# A helical minibinder against a plant glucose-6-phosphate 1-epimerase

The starting design is a 64-residue minibinder that lays two helices across strands and loops of its target, glucose-6-phosphate 1-epimerase from flowering plants (Mesangiospermae).

Target sequence: MGHSAAVWDYRAATEITKDWNGADKIVLRSPRGASARVSLHGGQVTSWRNDQGEELLFTSSKAIFKPPKAVRGGIPICFPQFGNCRSLEQHGFARNKIWTIDENPPPLSPNDSHAKSFIDLLLKPSEEDLKCWPHSFEFRLRVSLAADGSLALISRIRNVNGKPFSFSFAYHTYLSVSDISEVRIEGLETLDYLDNLCQKERFTEQGDAITFESEVDRVYLSTPNVVAVLDHERKRTYVIRKDGLPDVVVWNPWEKKSKSMVDFGDDEYKQMLCVDGAVIEKPVTLKPGEEWTGRVELSVVASTLCSEQFDVQRGMVF

Starting binder: MDDRYLDYEEFFAELRRLRREFRGRVDREALREFAADLRERVLDGQRFTRADLRRLFEEFARRQ

Predicted structure:
Amino acid sequence: MGHSAAVWDYRAATEITKDWNGADKIVLRSPRGASARVSLHGGQVTSWRNDQGEELLFTSSKAIFKPPKAVRGGIPICFPQFGNCRSLEQHGFARNKIWTIDENPPPLSPNDSHAKSFIDLLLKPSEEDLKCWPHSFEFRLRVSLAADGSLALISRIRNVNGKPFSFSFAYHTYLSVSDISEVRIEGLETLDYLDNLCQKERFTEQGDAITFESEVDRVYLSTPNVVAVLDHERKRTYVIRKDGLPDVVVWNPWEKKSKSMVDFGDDEYKQMLCVDGAVIEKPVTLKPGEEWTGRVELSVVASTLCSEQFDVQRGMVF
Amino acid sequence: MDDRYLDYEEFFAELRRLRREFRGRVDREALREFAADLRERVLDGQRFTRADLRRLFEEFARRQ
Repeated sequence: MGHSAAVWDYRAATEITKDWNGADKIVLRSPRGASARVSLHGGQVTSWRNDQGEELLFTSSKAIFKPPKAVRGGIPICFPQFGNCRSLEQHGFARNKIWTIDENPPPLSPNDSHAKSFIDLLLKPSEEDLKCWPHSFEFRLRVSLAADGSLALISRIRNVNGKPFSFSFAYHTYLSVSDISEVRIEGLETLDYLDNLCQKERFTEQGDAITFESEVDRVYLSTPNVVAVLDHERKRTYVIRKDGLPDVVVWNPWEKKSKSMVDFGDDEYKQMLCVDGAVIEKPVTLKPGEEWTGRVELSVVASTLCSEQFDVQRGMVF
Repeated sequence: MDDRYLDYEEFFAELRRLRREFRGRVDREALREFAADLRERVLDGQRFTRADLRRLFEEFARRQ
């Protein structure tokens, strides 16, 4: 290691431990001190922390860590459905399964930042899955943490069945916020949405930004690939970049719904917001041998920092 | 004031104000796409003053 440059070894920055129910948990670290934790239960990111050790995802203090139920928080993977449909569990079965580690993952592309920590996970259907959803698939998930602390999830779902199948998908992303009443979403203005509180009726967003005064459960359609969440009190901006995910689900349960959820604290809605990159309105259909890729990247920046104003304050020396 | 770079909160507030001011002067979809482009640019690190945004909106409107 020279004095001017450190060689980052991503293998040394990845640690495998056990969660409390015996499933493997992977810890990803960046050279600047950011970290993320991924449970093999559900392939679920359970923690994403910035370089100051602050937790960026929400997990309920009443979350139940008892298989087969998914943990209330982090980033559950919703596949092959979002919501309740047919005989499948709410939000599909992927978040309720134990995933396996891919011991021979594809290498990072040359364009990926050096010093990126990652883990690849695999999910294949069980016999029980095939009884209620009779479609053979291979689902490969890459979770990576970049040197700058950005977190990326890349899903690749391949049809290994002899017939076409269709699915819905979501990265059910629980962001930590200071106070939901001080949060807004930028980038969804003028778009249509389906309102799950109004029997999935279609409306057009009339606000210039999304703000929160009551329960919100909406699927925004054909969104831009970049959406920002501004937390005014914490002076924090989450940036959500996505590809292959045309929709964005915005959810906050508010007071009444929170009280009805056994795995959620009654007042915890004040400290969370779900903003999910998703495929909901038009499910993906894969012919035999076809593969779908869905990417989300999460990053965080200080809301009040512009580099030139920051440099003036840093430049004063006395 | 109009010559200093905006932080993210100031940028989004100014963008909302200008979108309201220019509503009806340009095609709705074109305005949305223009605003989305500016939003992506600031989130990618480009910096804007209030004067920059005013000038960009006026130029955009003239081309419509």

The binder's first helix rests Tyr8 against target Val301 and Ser303, and Phe12 against Glu186 and Leu230, while its arginines pair with target Glu186 and Asp208. From the second helix, Arg39 pairs with target Glu189, Leu43 lies on Val239, and Asp44 pairs with Arg241.

All structures and binding effects here are computed predictions, not experimental observations. Each variant is compared with its parent, the best design up to that point. Mutations are always in the binder.

## p.Arg39Glu and p.Leu43Tyr

With p.Arg39Glu and p.Leu43Tyr, the variant is far less likely to bind, by the model, and has no reliable placement. Glutamate replaces the positive partner of target Glu189 with a like charge, while tyrosine brings bulk and a hydroxyl toward Val239. Either could be responsible.

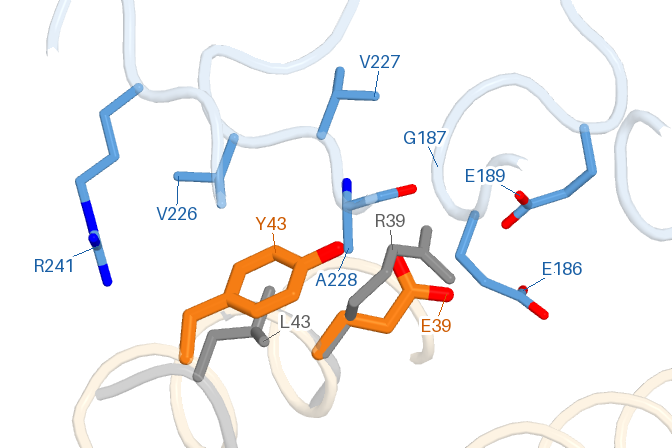
Mutations p.Arg39Glu and p.Leu43Tyr, overlaid on the parent's pose near target Glu189 and Val226, with old side chains gray, new ones orange and target residues blue. Each close-up shows one of several predicted models, with close polar atoms joined by dashes; the text goes by what most predictions agree on, which may be fewer bonds.

## p.Glu9Leu, p.Arg23Lys and p.Asp44Glu

Combining p.Glu9Leu, p.Arg23Lys and p.Asp44Glu gives a poorer predicted binder, whose position is uncertain. Leucine cannot reproduce Glu9's hydrogen bond to target His232. The other mutations preserve charge but alter the side chains that paired with target Asp208 and Arg241.

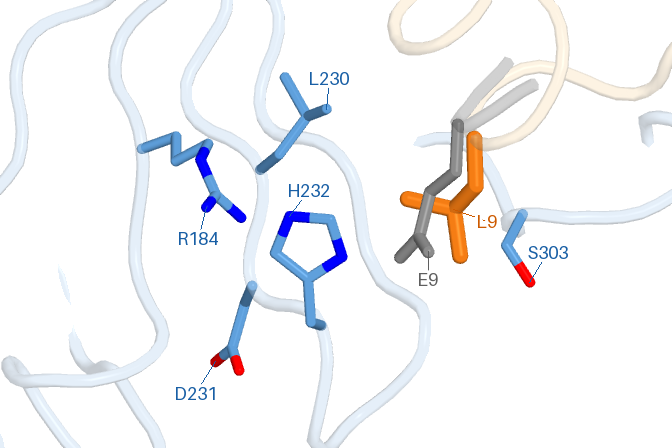
Mutation p.Glu9Leu near target Arg184, Leu230 and His232.

## p.Asp7Leu and p.Arg32Ala

Together, p.Asp7Leu and p.Arg32Ala are predicted to diminish binding, and no dependable pose emerges. In the parent, Asp7 leans on target Thr304, and Arg32 only grazes Glu189, Thr190 and Leu191. These modest contacts leave the cause unclear.

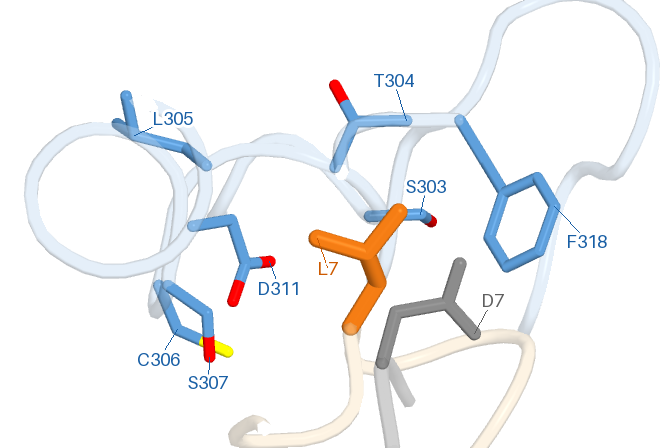
Mutation p.Asp7Leu beside target Ser303, Thr304 and Leu305.

## p.Leu43Phe

The p.Leu43Phe variant is a poorer predicted binder. The ring keeps leucine's contact with target Val239, adds Val226 and Ala228, and leaves the backbone hydrogen bond to Arg241 intact. Binder Arg28 and Ala36 also gain contacts, but Arg39 leaves target Glu186. Broader contact is not enough here, for reasons the structure does not settle.

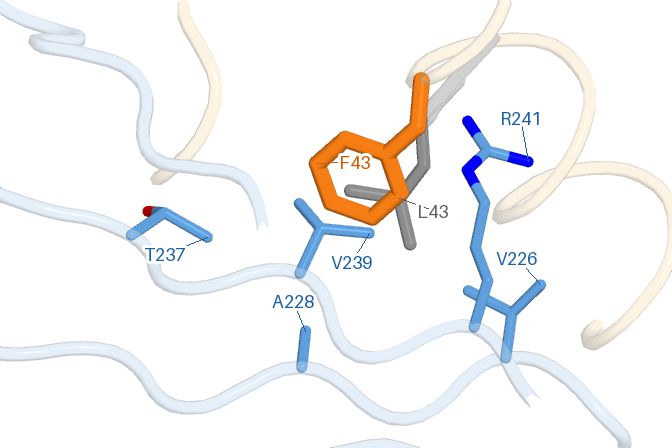
Mutation p.Leu43Phe among target Val226, Ala228 and Val239.

## p.Arg4Met, p.Glu9Asp and p.Leu43Asp

The combination of p.Arg4Met, p.Glu9Asp and p.Leu43Asp is predicted to diminish binding sharply, and the model cannot place it with confidence. Arg4 had no stable partner, and the shorter Asp9 may fall short of target His232. Asp43 would set a charge against nonpolar Val239, a plausible though untested cause.

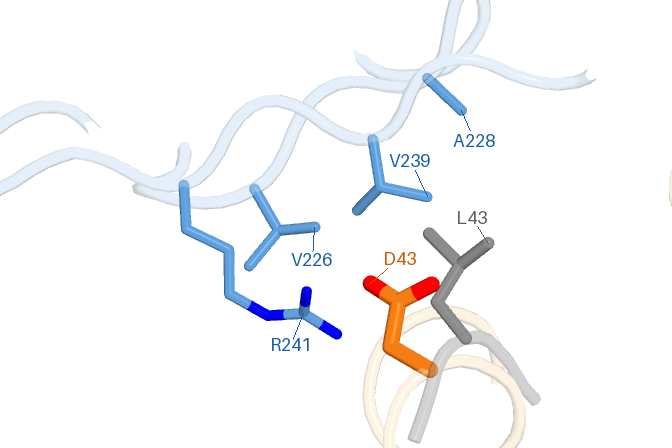
Mutation p.Leu43Asp, overlaid on the parent's pose near target Ala228, Val239 and Arg241.

## p.Arg47Pro

Predicted binding is essentially unchanged by p.Arg47Pro, and the parent is retained. The loop arginine only brushed target Ser307 and Glu308, and proline finds no lasting partner. Binder Tyr8 loses its packing against Ser303 at little apparent cost.

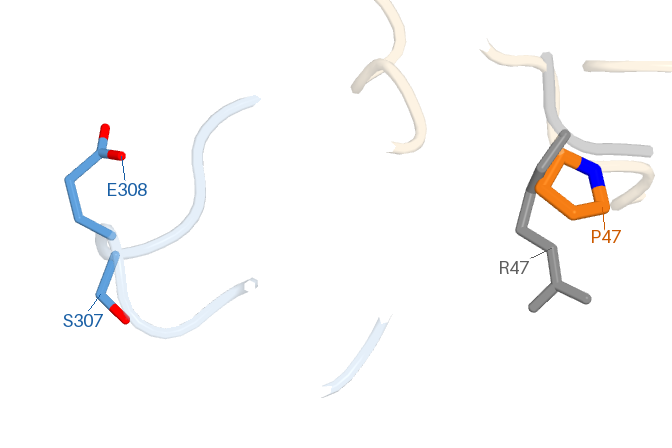
Mutation p.Arg47Pro near target Ser307 and Glu308.

## p.Arg19Lys and p.Arg39Leu

A variant carrying p.Arg19Lys and p.Arg39Leu is less likely to bind, by the model, and its pose is unresolved. Lysine retains the charge that paired with target Asp208, but leucine cannot form Arg39's salt bridge to Glu189. The latter seems the likelier liability.

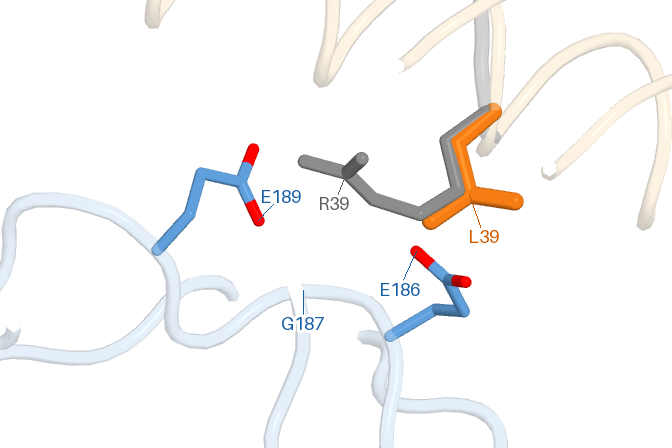
Mutation p.Arg39Leu, overlaid on the parent's pose beside target Glu186, Gly187 and Glu189.

## p.Tyr8Val

On its own, p.Tyr8Val is predicted to boost binding greatly, and this variant becomes the parent. Valine gives up tyrosine's contact with target Val301 but keeps both the packing and the backbone hydrogen bond with Ser303. A compact, nonpolar side chain may let the two backbones meet more comfortably, although the contacts alone do not explain so large a gain.

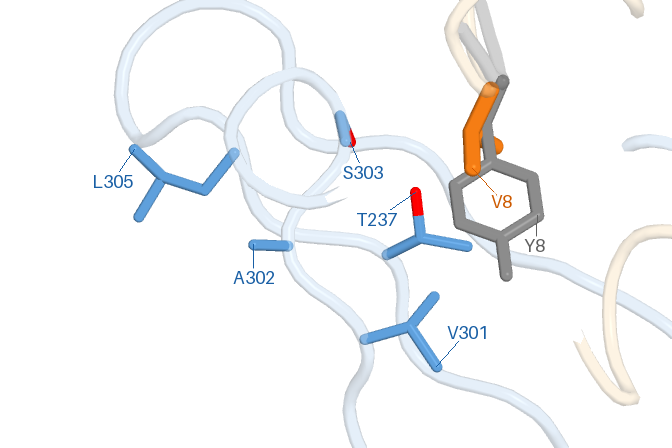
Mutation p.Tyr8Val near target Val301, Ser303 and Leu305.

## p.Met1Asp, p.Ala35Met and p.Val42Phe

Adding p.Met1Asp, p.Ala35Met and p.Val42Phe yields a better predicted binder, and all three are carried forward. Position 1 remains without a partner, and position 35 still just skims target Glu189. Phe42 reaches target Leu305, whereas valine made no consistent contact.

Binder Val8 also gains Leu305 and Ala36 meets Pro224, while Asp7 leaves Thr304 and Arg19 loses bonds to Glu189 and the Asp208 backbone. Nonpolar packing around Leu305 may explain the gain, but no mutation is tested alone.

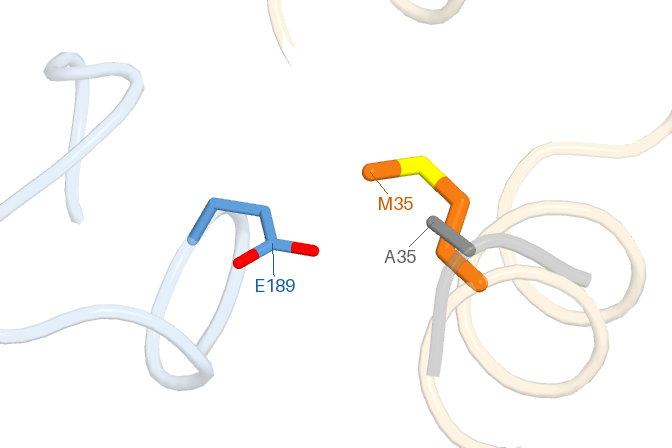
Mutation p.Ala35Met beside target Glu189.

## p.Leu43Phe and p.Arg47Pro

Introduced together, p.Leu43Phe and p.Arg47Pro make the design more likely to bind, by the model, giving a new parent. Phe43 extends beyond target Val239 to Ala228, Thr237 and Phe310, keeping the backbone bond to Arg241, and Pro47 settles against Glu308. Binder Val8 trades its packing on Leu305 for Phe310, Phe42 gains Ser307, and Asp7 returns to Thr304.

Neither mutation helped the starting design alone. Their value may depend on each other or on the intervening changes, perhaps through a nonpolar cluster around target Phe310.

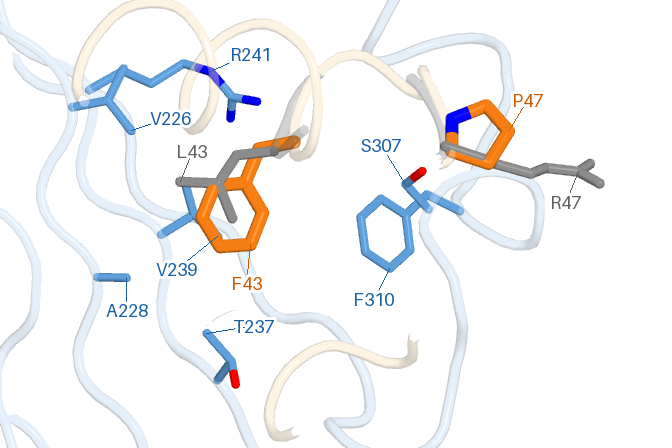
Mutations p.Leu43Phe and p.Arg47Pro with target Thr237, Val239, Ser307 and Phe310.

## p.Arg28Lys

With p.Arg28Lys, the design is about as likely to bind, by the model, so the parent stays. Lysine lies against target Thr190 as arginine did, and binder Asp7 picks up Leu305. Either long, basic side chain seems adequate.

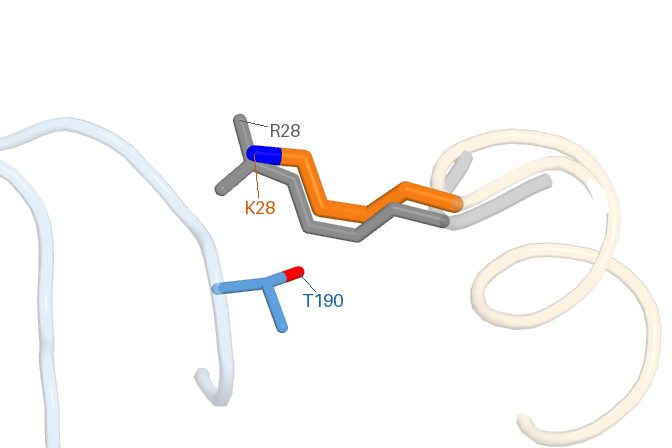
Mutation p.Arg28Lys against target Thr190.

## p.Leu6Pro, p.Phe43Tyr and p.Asp44Ser

Mutations p.Leu6Pro, p.Phe43Tyr and p.Asp44Ser produce a much poorer predicted binder. The pose shifts, and position 6 remains marginal. Tyr43 picks up target Val226 but loses Thr237, Phe310 and the backbone bond to Arg241. Ser44 cannot keep the Arg241 salt bridge, which passes to binder Glu40, and Val8 separates from target Ser303. With several anchors disturbed, blame cannot be apportioned.

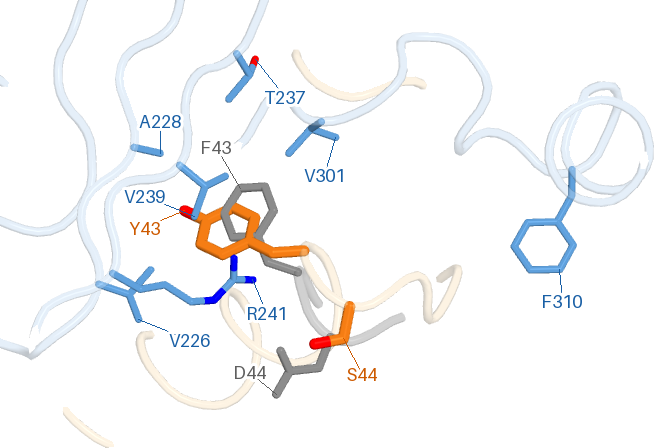
Mutations p.Phe43Tyr and p.Asp44Ser near target Val239, Arg241 and Phe310.

## p.Arg19Asp and p.Arg20Glu

The charge reversals p.Arg19Asp and p.Arg20Glu are predicted to diminish binding. Both arginines paired with target Asp208; now Asp19 puts a like charge beside it and Glu20 disengages. Binder Arg23 takes over the pairing, apparently without fully compensating. Binder Glu9 also loses target Arg184, and Arg39 loses Gly187.

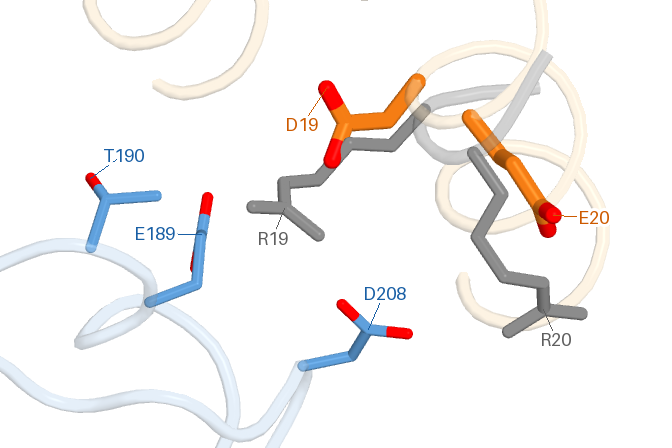
Mutations p.Arg19Asp and p.Arg20Glu near target Glu189 and Asp208.

## p.Val8Gln and p.Asp44Asn

The variant with p.Val8Gln and p.Asp44Asn is far less likely to bind, by the model. Gln8 gains a hydrogen bond to target Thr237 but forfeits Phe310 and the backbone bonds to Ser303 and Leu305. Asn44 reduces the Arg241 salt bridge to a hydrogen bond. Both losses may matter, as may binder Phe12 leaving Ala228.

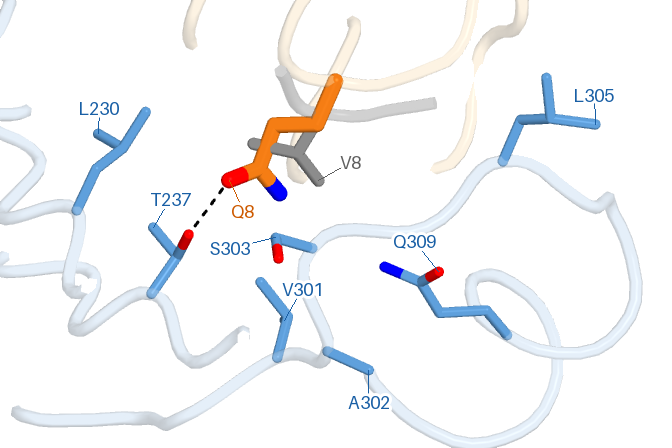
Mutation p.Val8Gln among target Thr237, Ser303 and Leu305.

## p.Arg39Lys

The single mutation p.Arg39Lys makes a much poorer predicted binder. Lysine keeps the salt bridge to target Glu189 but no longer lies against Gly187. Binder Glu9 loses its Arg184 salt bridge while gaining packing on His232 and Ser303. Charge alone seems insufficient: arginine's reach and flat guanidinium group may be what fits this loop.

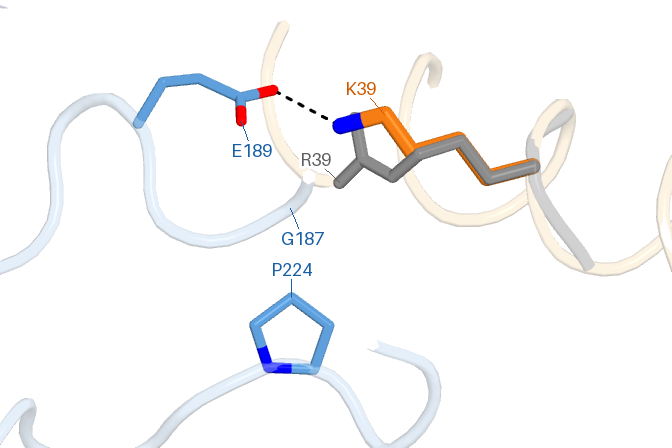
Mutation p.Arg39Lys near target Gly187 and Glu189.

## The final design

The best design carries p.Met1Asp, p.Tyr8Val, p.Ala35Met, p.Val42Phe, p.Leu43Phe and p.Arg47Pro. It is a far better predicted binder than the start, with a confidently modelled interface.

Final binder: DDDRYLDVEEFFAELRRLRREFRGRVDREALREFMADLRERFFDGQPFTRADLRRLFEEFARRQ

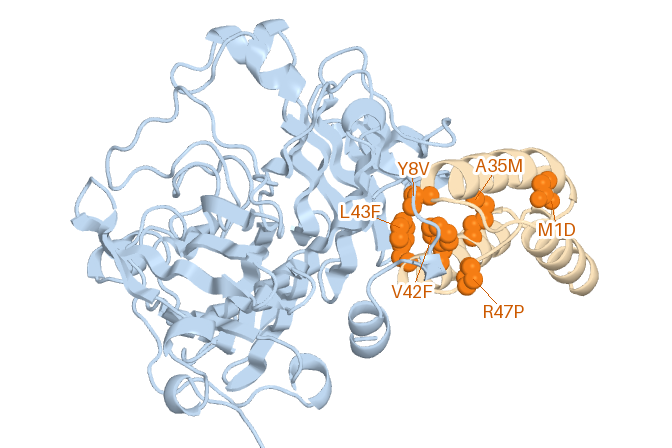
The final complex, with the target pale blue, the binder pale orange and side chains that differ from the start as orange spheres.

## What the target wants

The predictions favor a nonpolar center with charged flanks. Binder position 8 suits compact valine, with its backbone bonded to target Ser303 and Leu305. Phe12 covers target Ala228 and Leu230. Phe42 and Phe43 join Val8 around target Phe310, though Phe43 is favored only in the later design, alongside Pro47.

On the flanks, the predictions favor arginine specifically at binder position 39, facing target Gly187 and Glu189, and positive charge at 19 and 20, facing Asp208. Binder Arg16 pairs with Glu186, and acidic Glu9 and Asp44 meet target Arg184 and Arg241. Position 28 accepts arginine or lysine.

The clearest things to avoid are lysine at 39 and tyrosine at 8. On the weaker evidence of combined mutations, the predictions also disfavor glutamine at 8, tyrosine or aspartate at 43, a neutral residue at 44, and acids facing the target's acidic loops.